Target: the phosphate ABC transporter substrate-binding protein from Pseudomonadota.

Target sequence: MATIASAGSIAVITGADGKGVGVSKDEIANIYLGNSSTYGNDITANPVDHSTGSATRKKFLKAVIGKSEQDFARHWSTRRFSGRGNPPKQLSGDSAVKRWVAENPDAIGYIDGKSMDKTVKLLLIIP

Starting nanobody (both chains numbered sequentially): QVQLQESGGGLVQAGGSLRLSCAASGRTSSDITIGWFRQAPGKEREFVATINWSDGSTYYTDSVKGRFTISRDNAKNTVYLQMNSLKPDDTAVYYCAAISGLYTGELLEFLAQYWGQGTQVTVSS

Predicted structure:
């Protein structure tokens, strides 16, 4: 293992050759809430999520978006009913998220900071 | 985007002091962590110190603890590295680096998102 970020952190990531270099917490929140499809004004962001119930997902939603899983589901239920998009695709575990963002140029995801490695590019670290 | 510019390097005798500056521009939020790395000739770049911009918490590599102090000036968007009791082994190019987000601990080189151009510090015997 090349390195370890601090315990309990969340790393927001993209593929190693992604164009973004860093983003704010508010930009990430807007992408996951469907309020924006880009960061840095021009860089396309297709978010991926973790499975409902995962500890990593609960931490991310609380720390970045300020919502419980229930509130996040309610937000997206309202948006889907209004024809305003679909919630982010869910993947099972950090390895799946890393593989997905490495293979999908416009994807962003999040992982436990301990899972961070050189196969992906960091966009934001959240304690 | 964040742009980093170091200054303050130079030649100093062993036992002396220098203060490096890292001016950060383009920053729109306080959610940033800034640190210093150094690279001696023929060696890999190594971590020196970090500061979390929001709460000012700091972290240092063991070889500089007690001698180096990292600090910030919010009004100037500038981070300082005060280097005291300098040794010839501190001779290196010093790089300012940053990561988006608030982080306490050793900043790992591959996580750094923004880099300055470096400033030379030479400590003579």

Every structure, gain and loss described here is computed rather than measured.

## Variant 1

Threonine 104 to histidine plus phenylalanine 110 to tyrosine, both in the binder's CDR3, sends predicted binding upward. The starting design has no reliable pose to compare. Now Tyr110 rests against target Asp117 and Lys118, and His104 grazes target Ala5 and Pro127. Tyrosine's hydroxyl may suit that charged patch, though neither edit is isolated. This becomes the current lead.

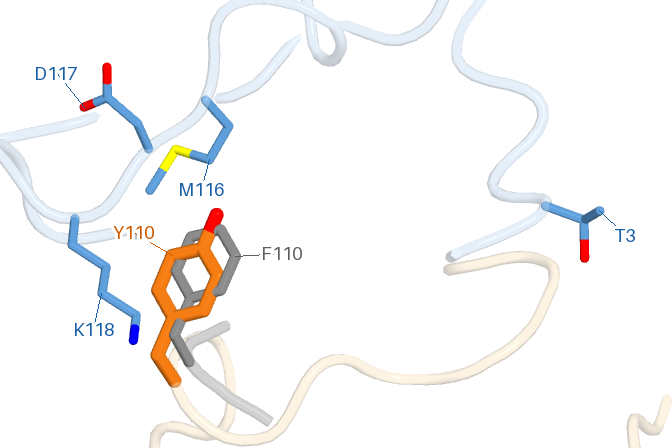
Phenylalanine 110 to tyrosine near target Asp117 and Lys118, with the old side chain gray, the new orange and target residues blue. Dashes in these pictures mark polar contacts in a single prediction; the discussion ignores those that don't recur across predictions.

## Variant 2

The mutant with tyrosine 103 to lysine and tyrosine 114 to phenylalanine, both in CDR3, should bind far less avidly than the current lead. It has no dependable pose. Tyr103 packed on target Ile4 and Ile125, a nonpolar surface ill suited to a charge. Tyr114 lay against target Val21 and hydrogen-bonded to the Gly22 backbone, which phenylalanine's side chain cannot do.

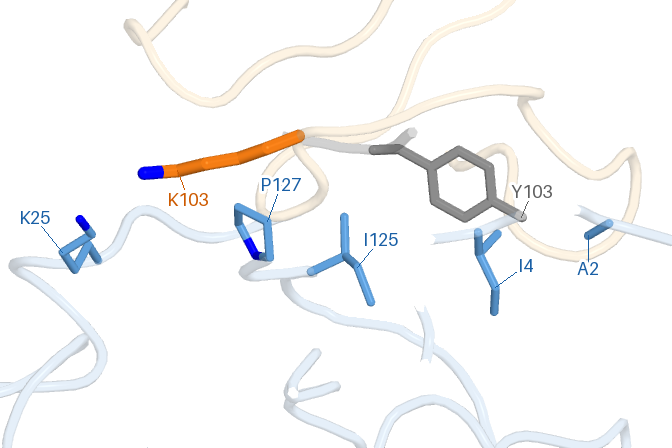
Tyrosine 103 to lysine, overlaid on the earlier pose, near target Ile4 and Ile125.

## Variant 3

Comparing glutamate 106 to alanine, leucine 108 to proline and leucine 111 to phenylalanine with the current lead, the predicted advantage goes heavily to the variant. CDR3 positions 106 and 108 give up their contacts with the target's first residues. Phe111 covers target Met116 and Leu122 as leucine did. Binder Tyr110 gains a hydrogen bond to the target Met116 backbone, and Tyr114 shifts its packing from target Val21 to Gly22. The larger ring may fill the hydrophobic patch better, or proline may stiffen the loop. All three edits carry forward.

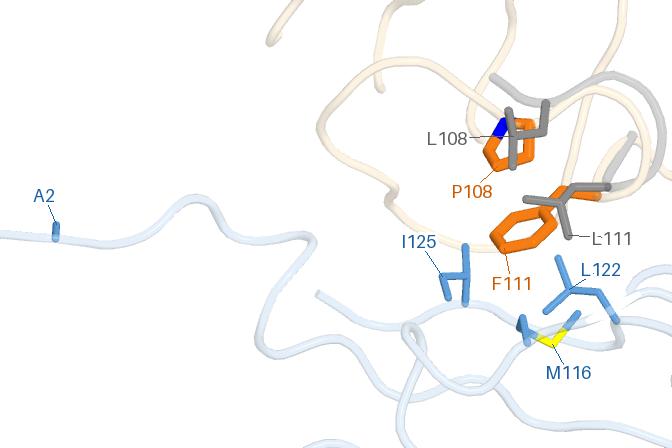
Leucine 111 to phenylalanine and leucine 108 to proline, with target Ala2, Met116 and Leu122.

## Variant 4

With aspartate 31 to threonine in CDR1, binding is expected to decrease relative to the current lead. Asp31 brushed target Lys25, while threonine makes no lasting contact. Losing a charge attraction could matter, though so faint a contact is thin evidence.

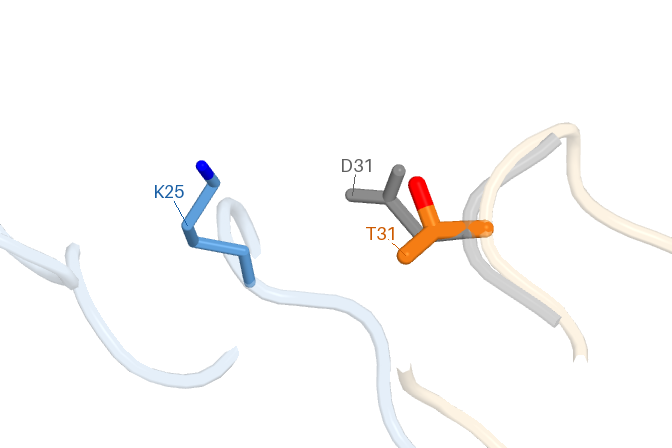
Aspartate 31 to threonine beside target Lys25.

## Variant 5

With isoleucine 99 to leucine, glycine 101 to threonine and leucine 102 to isoleucine in place, predicted binding falls sharply. No convincing pose remains. In this CDR3 stretch, Ile99 packed on target Leu122 and Ile125, Gly101 skimmed Leu124 and Ile125, and Leu102 paired backbones with Ile125 while touching Pro127. New branching close to the backbone may crowd that pairing.

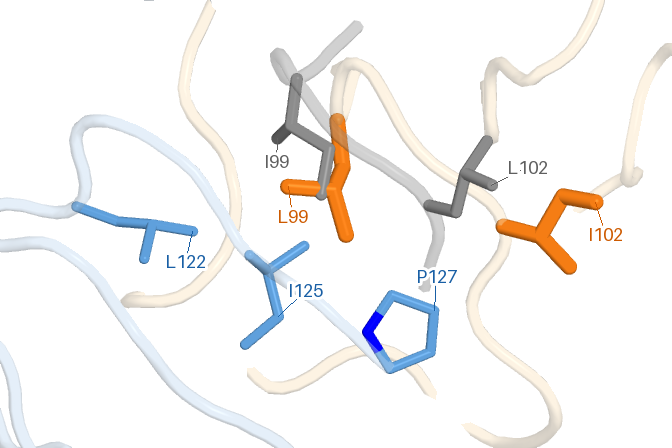
Leucine 102 to isoleucine and isoleucine 99 to leucine, with target Leu122, Ile125 and Pro127.

## Variant 6

Aspartate 31 to tyrosine, glycine 101 to alanine and leucine 102 to alanine send predicted binding steeply downward. The pose again becomes uncertain. The edits remove the charge near target Lys25, add a methyl beside the target strand and trim the side chain that met target Pro127. Any could be responsible.

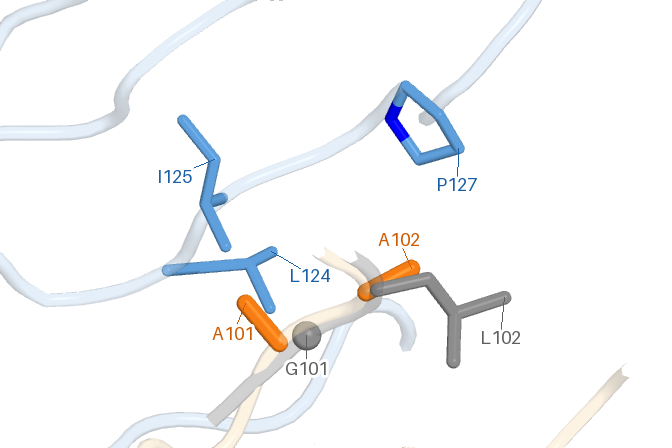
Leucine 102 and glycine 101 to alanine, overlaid on the earlier pose, near target Leu124, Ile125 and Pro127.

## Variant 7

The tyrosine 103 to isoleucine mutant should bind less avidly than the current lead. Isoleucine keeps the packing on target Ile125 and adds Ala5, so the contacts do not explain the decline. Hydrophobicity alone seems insufficient here.

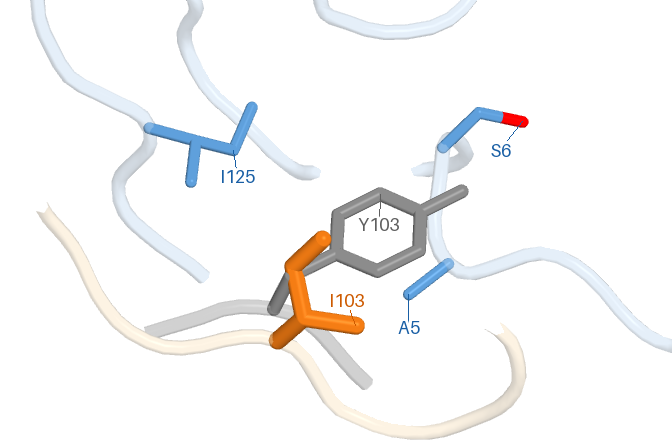
Tyrosine 103 to isoleucine, with target Ala5, Ser6 and Ile125.

## Variant 8

Against serine 100 to arginine with phenylalanine 111 to alanine, the current lead holds a large predicted advantage. Arg100, in CDR3, keeps the backbone pairing with target Ile125 and reaches Leu124, but loses serine's hydrogen bond to the target Val23 backbone. Ala111 leaves target Met116 and only grazes Ile4 and Leu122, probably underfilling the patch. A new salt bridge from binder Arg27 to target Glu27 does not compensate.

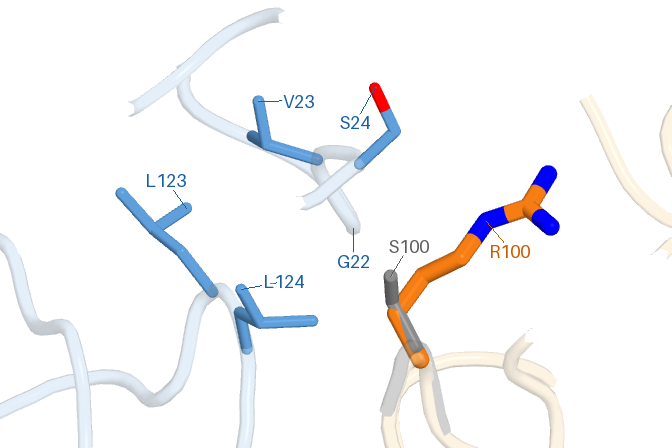
Serine 100 to arginine, with target Gly22, Val23 and Leu124.

## Variant 9

With serine 100 to glutamine alone, binding is expected to decrease. Glutamine adds packing on target Val23 and Leu124 but forfeits the Val23 hydrogen bond, and binder Ile99 comes off target Leu122. A short polar side chain seems to fit this spot better than a long one.

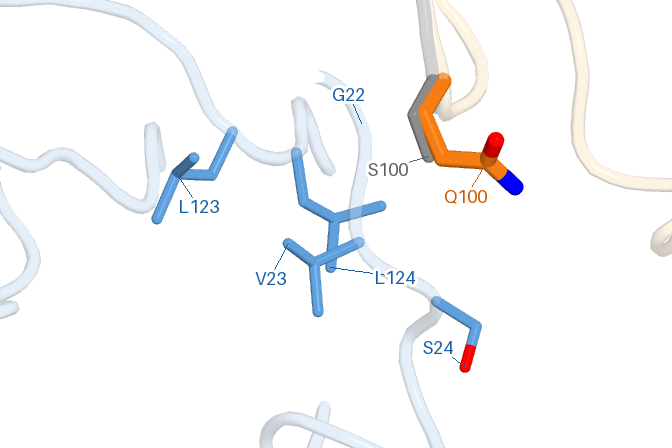
Serine 100 to glutamine, with target Gly22, Val23 and Leu124.

## Variant 10

With isoleucine 99 to methionine and tyrosine 114 to leucine in place, predicted binding falls a long way. The model finds no trustworthy pose. Methionine is more flexible than the isoleucine that lay on target Leu122 and Ile125, and leucine lacks the ring and hydroxyl with which Tyr114 met target Gly22. Either could contribute.

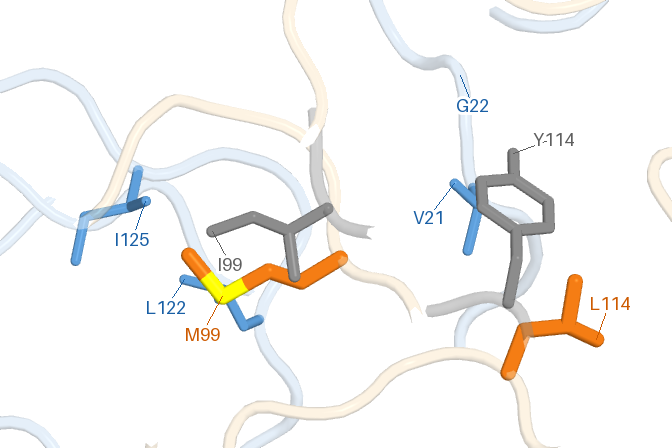
Isoleucine 99 to methionine and tyrosine 114 to leucine, with target Gly22, Leu122 and Ile125.

## Variant 11

Serine 100 to asparagine, histidine 104 to threonine and glutamine 113 to asparagine, all in CDR3, drive predicted binding far downward. Asn100 keeps serine's bonds and adds one to the target Leu123 backbone, while Thr104 trades packing on target Ala5 for a backbone bond to Ser6. Gln113 bonded to the backbones of target Leu122 and Leu123, but the shorter asparagine reaches only Leu122. Binder Ile99 and Tyr114 also lose packing, so the new bonds may come at the expense of fit.

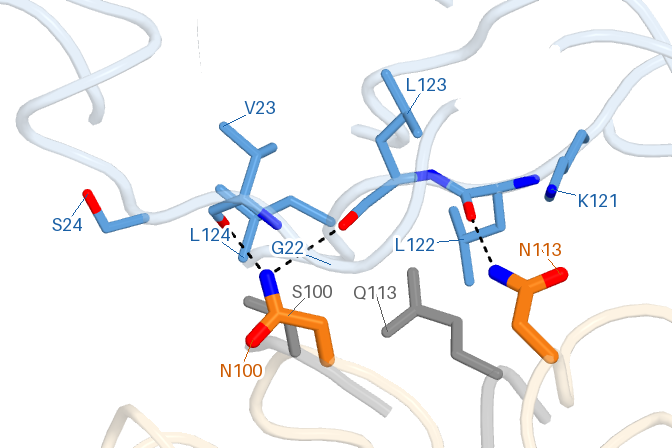
Serine 100 and glutamine 113 to asparagine, with target Val23, Leu122 and Leu123.

## Variant 12

The glycine 101 to glutamate mutant should bind much less avidly than the current lead. This edit alone leaves no credible pose. Glycine sat just against target Leu124 and Ile125, between two residues that pair with the target's backbone. There is probably little room for a side chain, consistent with variants 5 and 6.

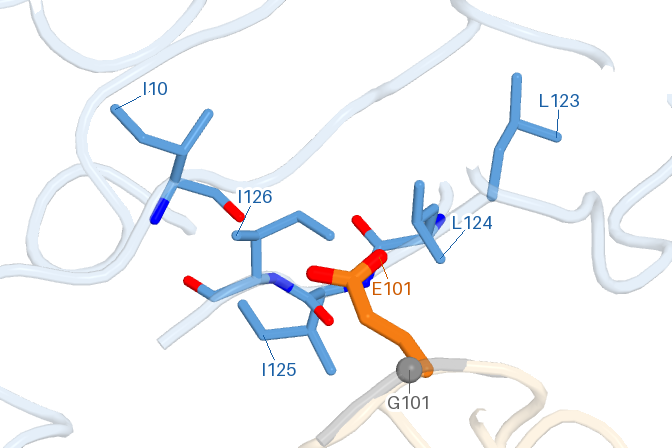
Glycine 101 to glutamate, overlaid on the earlier pose, near target Leu124 and Ile125.

## Variant 13

Between threonine 33 to isoleucine in CDR1 and the current lead, the predicted advantage goes to the variant. Threonine had no stable contact, whereas isoleucine lightly touches target Ile125. Binder Tyr103 gains a hydrogen bond to the target Ser6 backbone and packing on Ser9, and Phe111 reaches target Ala5, although Ile99 and Tyr114 lose packing. The benefit may be indirect, through reseating CDR3. This becomes the current lead.

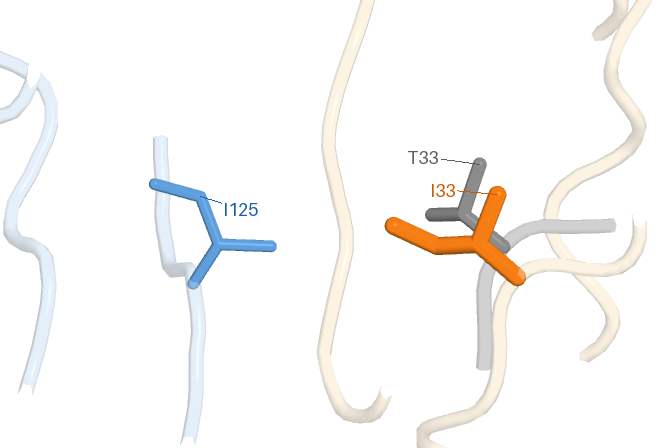
Threonine 33 to isoleucine beside target Ile125.

## Variant 14

With isoleucine 99 to phenylalanine and phenylalanine 111 to tyrosine, binding is expected to decrease. Phe99 loses isoleucine's light contacts with target Leu122 and Ile125. Tyr111 holds target Met116 and Leu122 but loses Ala5. Its hydroxyl may be unwelcome on this nonpolar patch, though the edits cannot be separated.

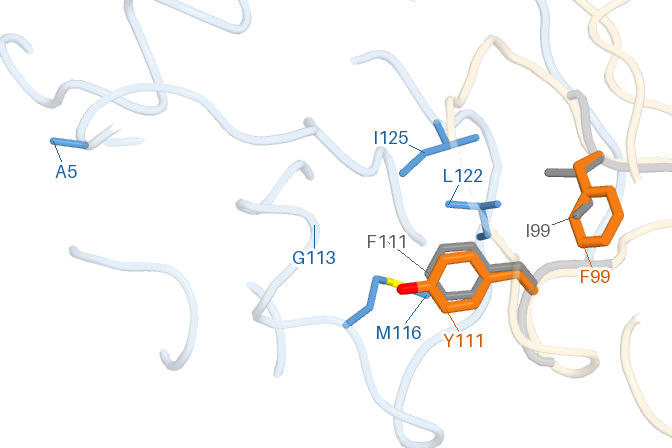
Phenylalanine 111 to tyrosine and isoleucine 99 to phenylalanine, with target Ala5, Met116, Leu122 and Ile125.

## Variant 15

With glycine 101 to lysine, leucine 102 to phenylalanine and tyrosine 103 to histidine in place, predicted binding falls steeply. No reliable pose survives. Crowding at 101 could suffice, judging by variant 12. The other edits enlarge the residue facing target Pro127 and shrink the one spanning target Ala5, Ser6, Ser9 and Ile125.

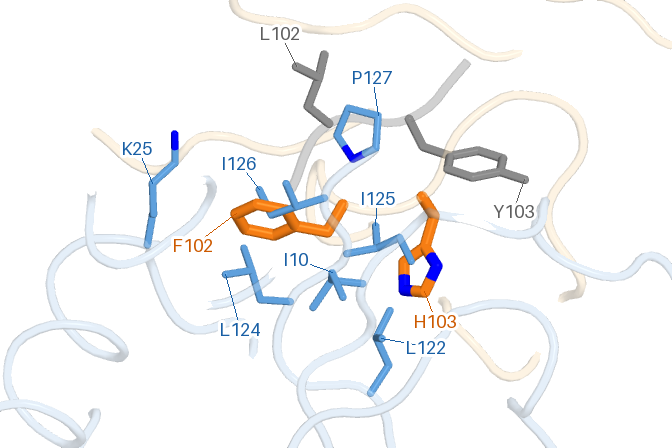
Tyrosine 103 to histidine and leucine 102 to phenylalanine, overlaid on the earlier pose, near target Ile125 and Pro127.

## Variant 16

Isoleucine 99 to leucine, tyrosine 110 to asparagine and phenylalanine 111 to tyrosine turn predicted binding sharply downward. Tyr110 packed along target Met116 to Lys118 and bonded to the Met116 and Asp117 backbones, whereas asparagine only skims those two residues. Leu99 and Tyr111 pack on target Ile125, and Tyr111 bonds to the target Gly113 backbone, but binder Tyr103 and Pro108 lose contacts. The missing ring at 110 is a plausible cause.

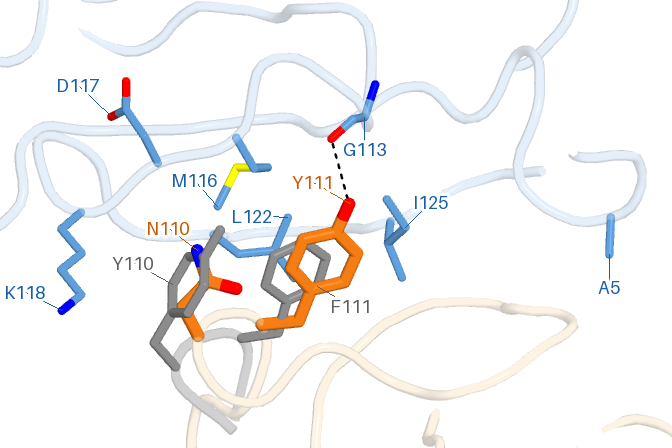
Phenylalanine 111 to tyrosine and tyrosine 110 to asparagine, with target Gly113, Met116, Asp117 and Lys118.

## Variant 17

The mutant with serine 100 to asparagine, proline 108 to glycine and glutamine 113 to asparagine should bind far less avidly than the current lead. The pose moves and all three positions disengage: 100 from target Gly22, Val23 and Ile125, 108 from Thr3, and 113 from Gly20 to Gly22, Leu122 and Leu123. Variant 11 shares both asparagines, which casts suspicion on that pair, and glycine may loosen the loop further.

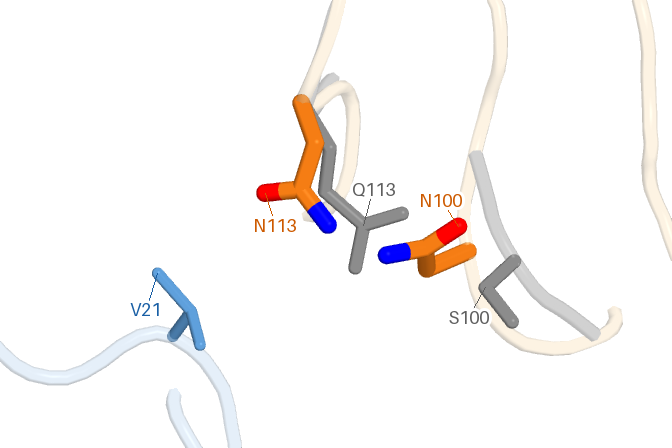
Serine 100 and glutamine 113 to asparagine near target Val21, with the old binder overlaid on the new pose.

## What the predictions favor

The best design is variant 13, which combines the edits of variants 1, 3 and 13. It has a confidently modelled interface and is predicted to bind far better than the start.

Final sequence: QVQLQESGGGLVQAGGSLRLSCAASGRTSSDIIIGWFRQAPGKEREFVATINWSDGSTYYTDSVKGRFTISRDNAKNTVYLQMNSLKPDDTAVYYCAAISGLYHGALPEYFAQYWGQGTQVTVSS

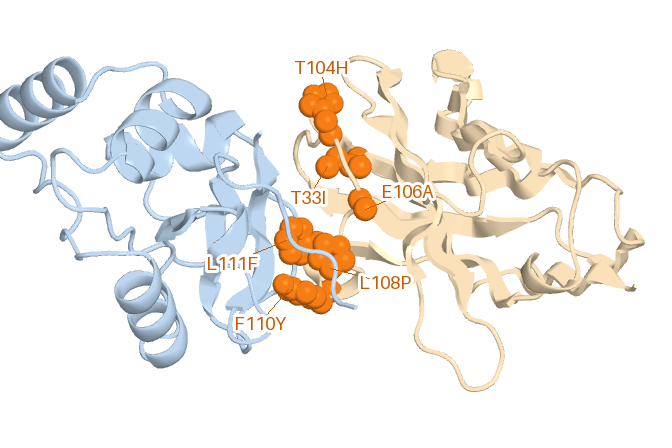
The final complex, with the target pale blue, the binder pale orange and side chains that differ from the start as orange spheres.

The predictions favor a CDR3 lying along the target strand from Leu122 to Ile126. Binder Ser100 and Leu102 pair backbones with target Ile125, with glycine between them. Position 100 suits a small polar side chain that bonds to the target Val23 backbone, and glutamine at 113 has the reach to bond to both Leu122 and Leu123.

Aromatic side chains carry much of the rest: Tyr103 against target Ala5, Ser6, Ser9 and Ile125, Tyr110 along Met116 to Lys118, Phe111 on nonpolar Ala5, Met116 and Leu122, and Tyr114 at Val21 and Gly22. Binder Pro108 rests on target Thr3, and CDR1 does better with Ile33 and Asp31 than with threonine at either.

Single edits argue against glutamate at 101, glutamine at 100 and isoleucine at 103. Combined edits suggest, less firmly, avoiding any side chain at 101, replacements for Ile99 or Leu102, a shorter residue at 113, and changes to the rings at 110, 111 and 114.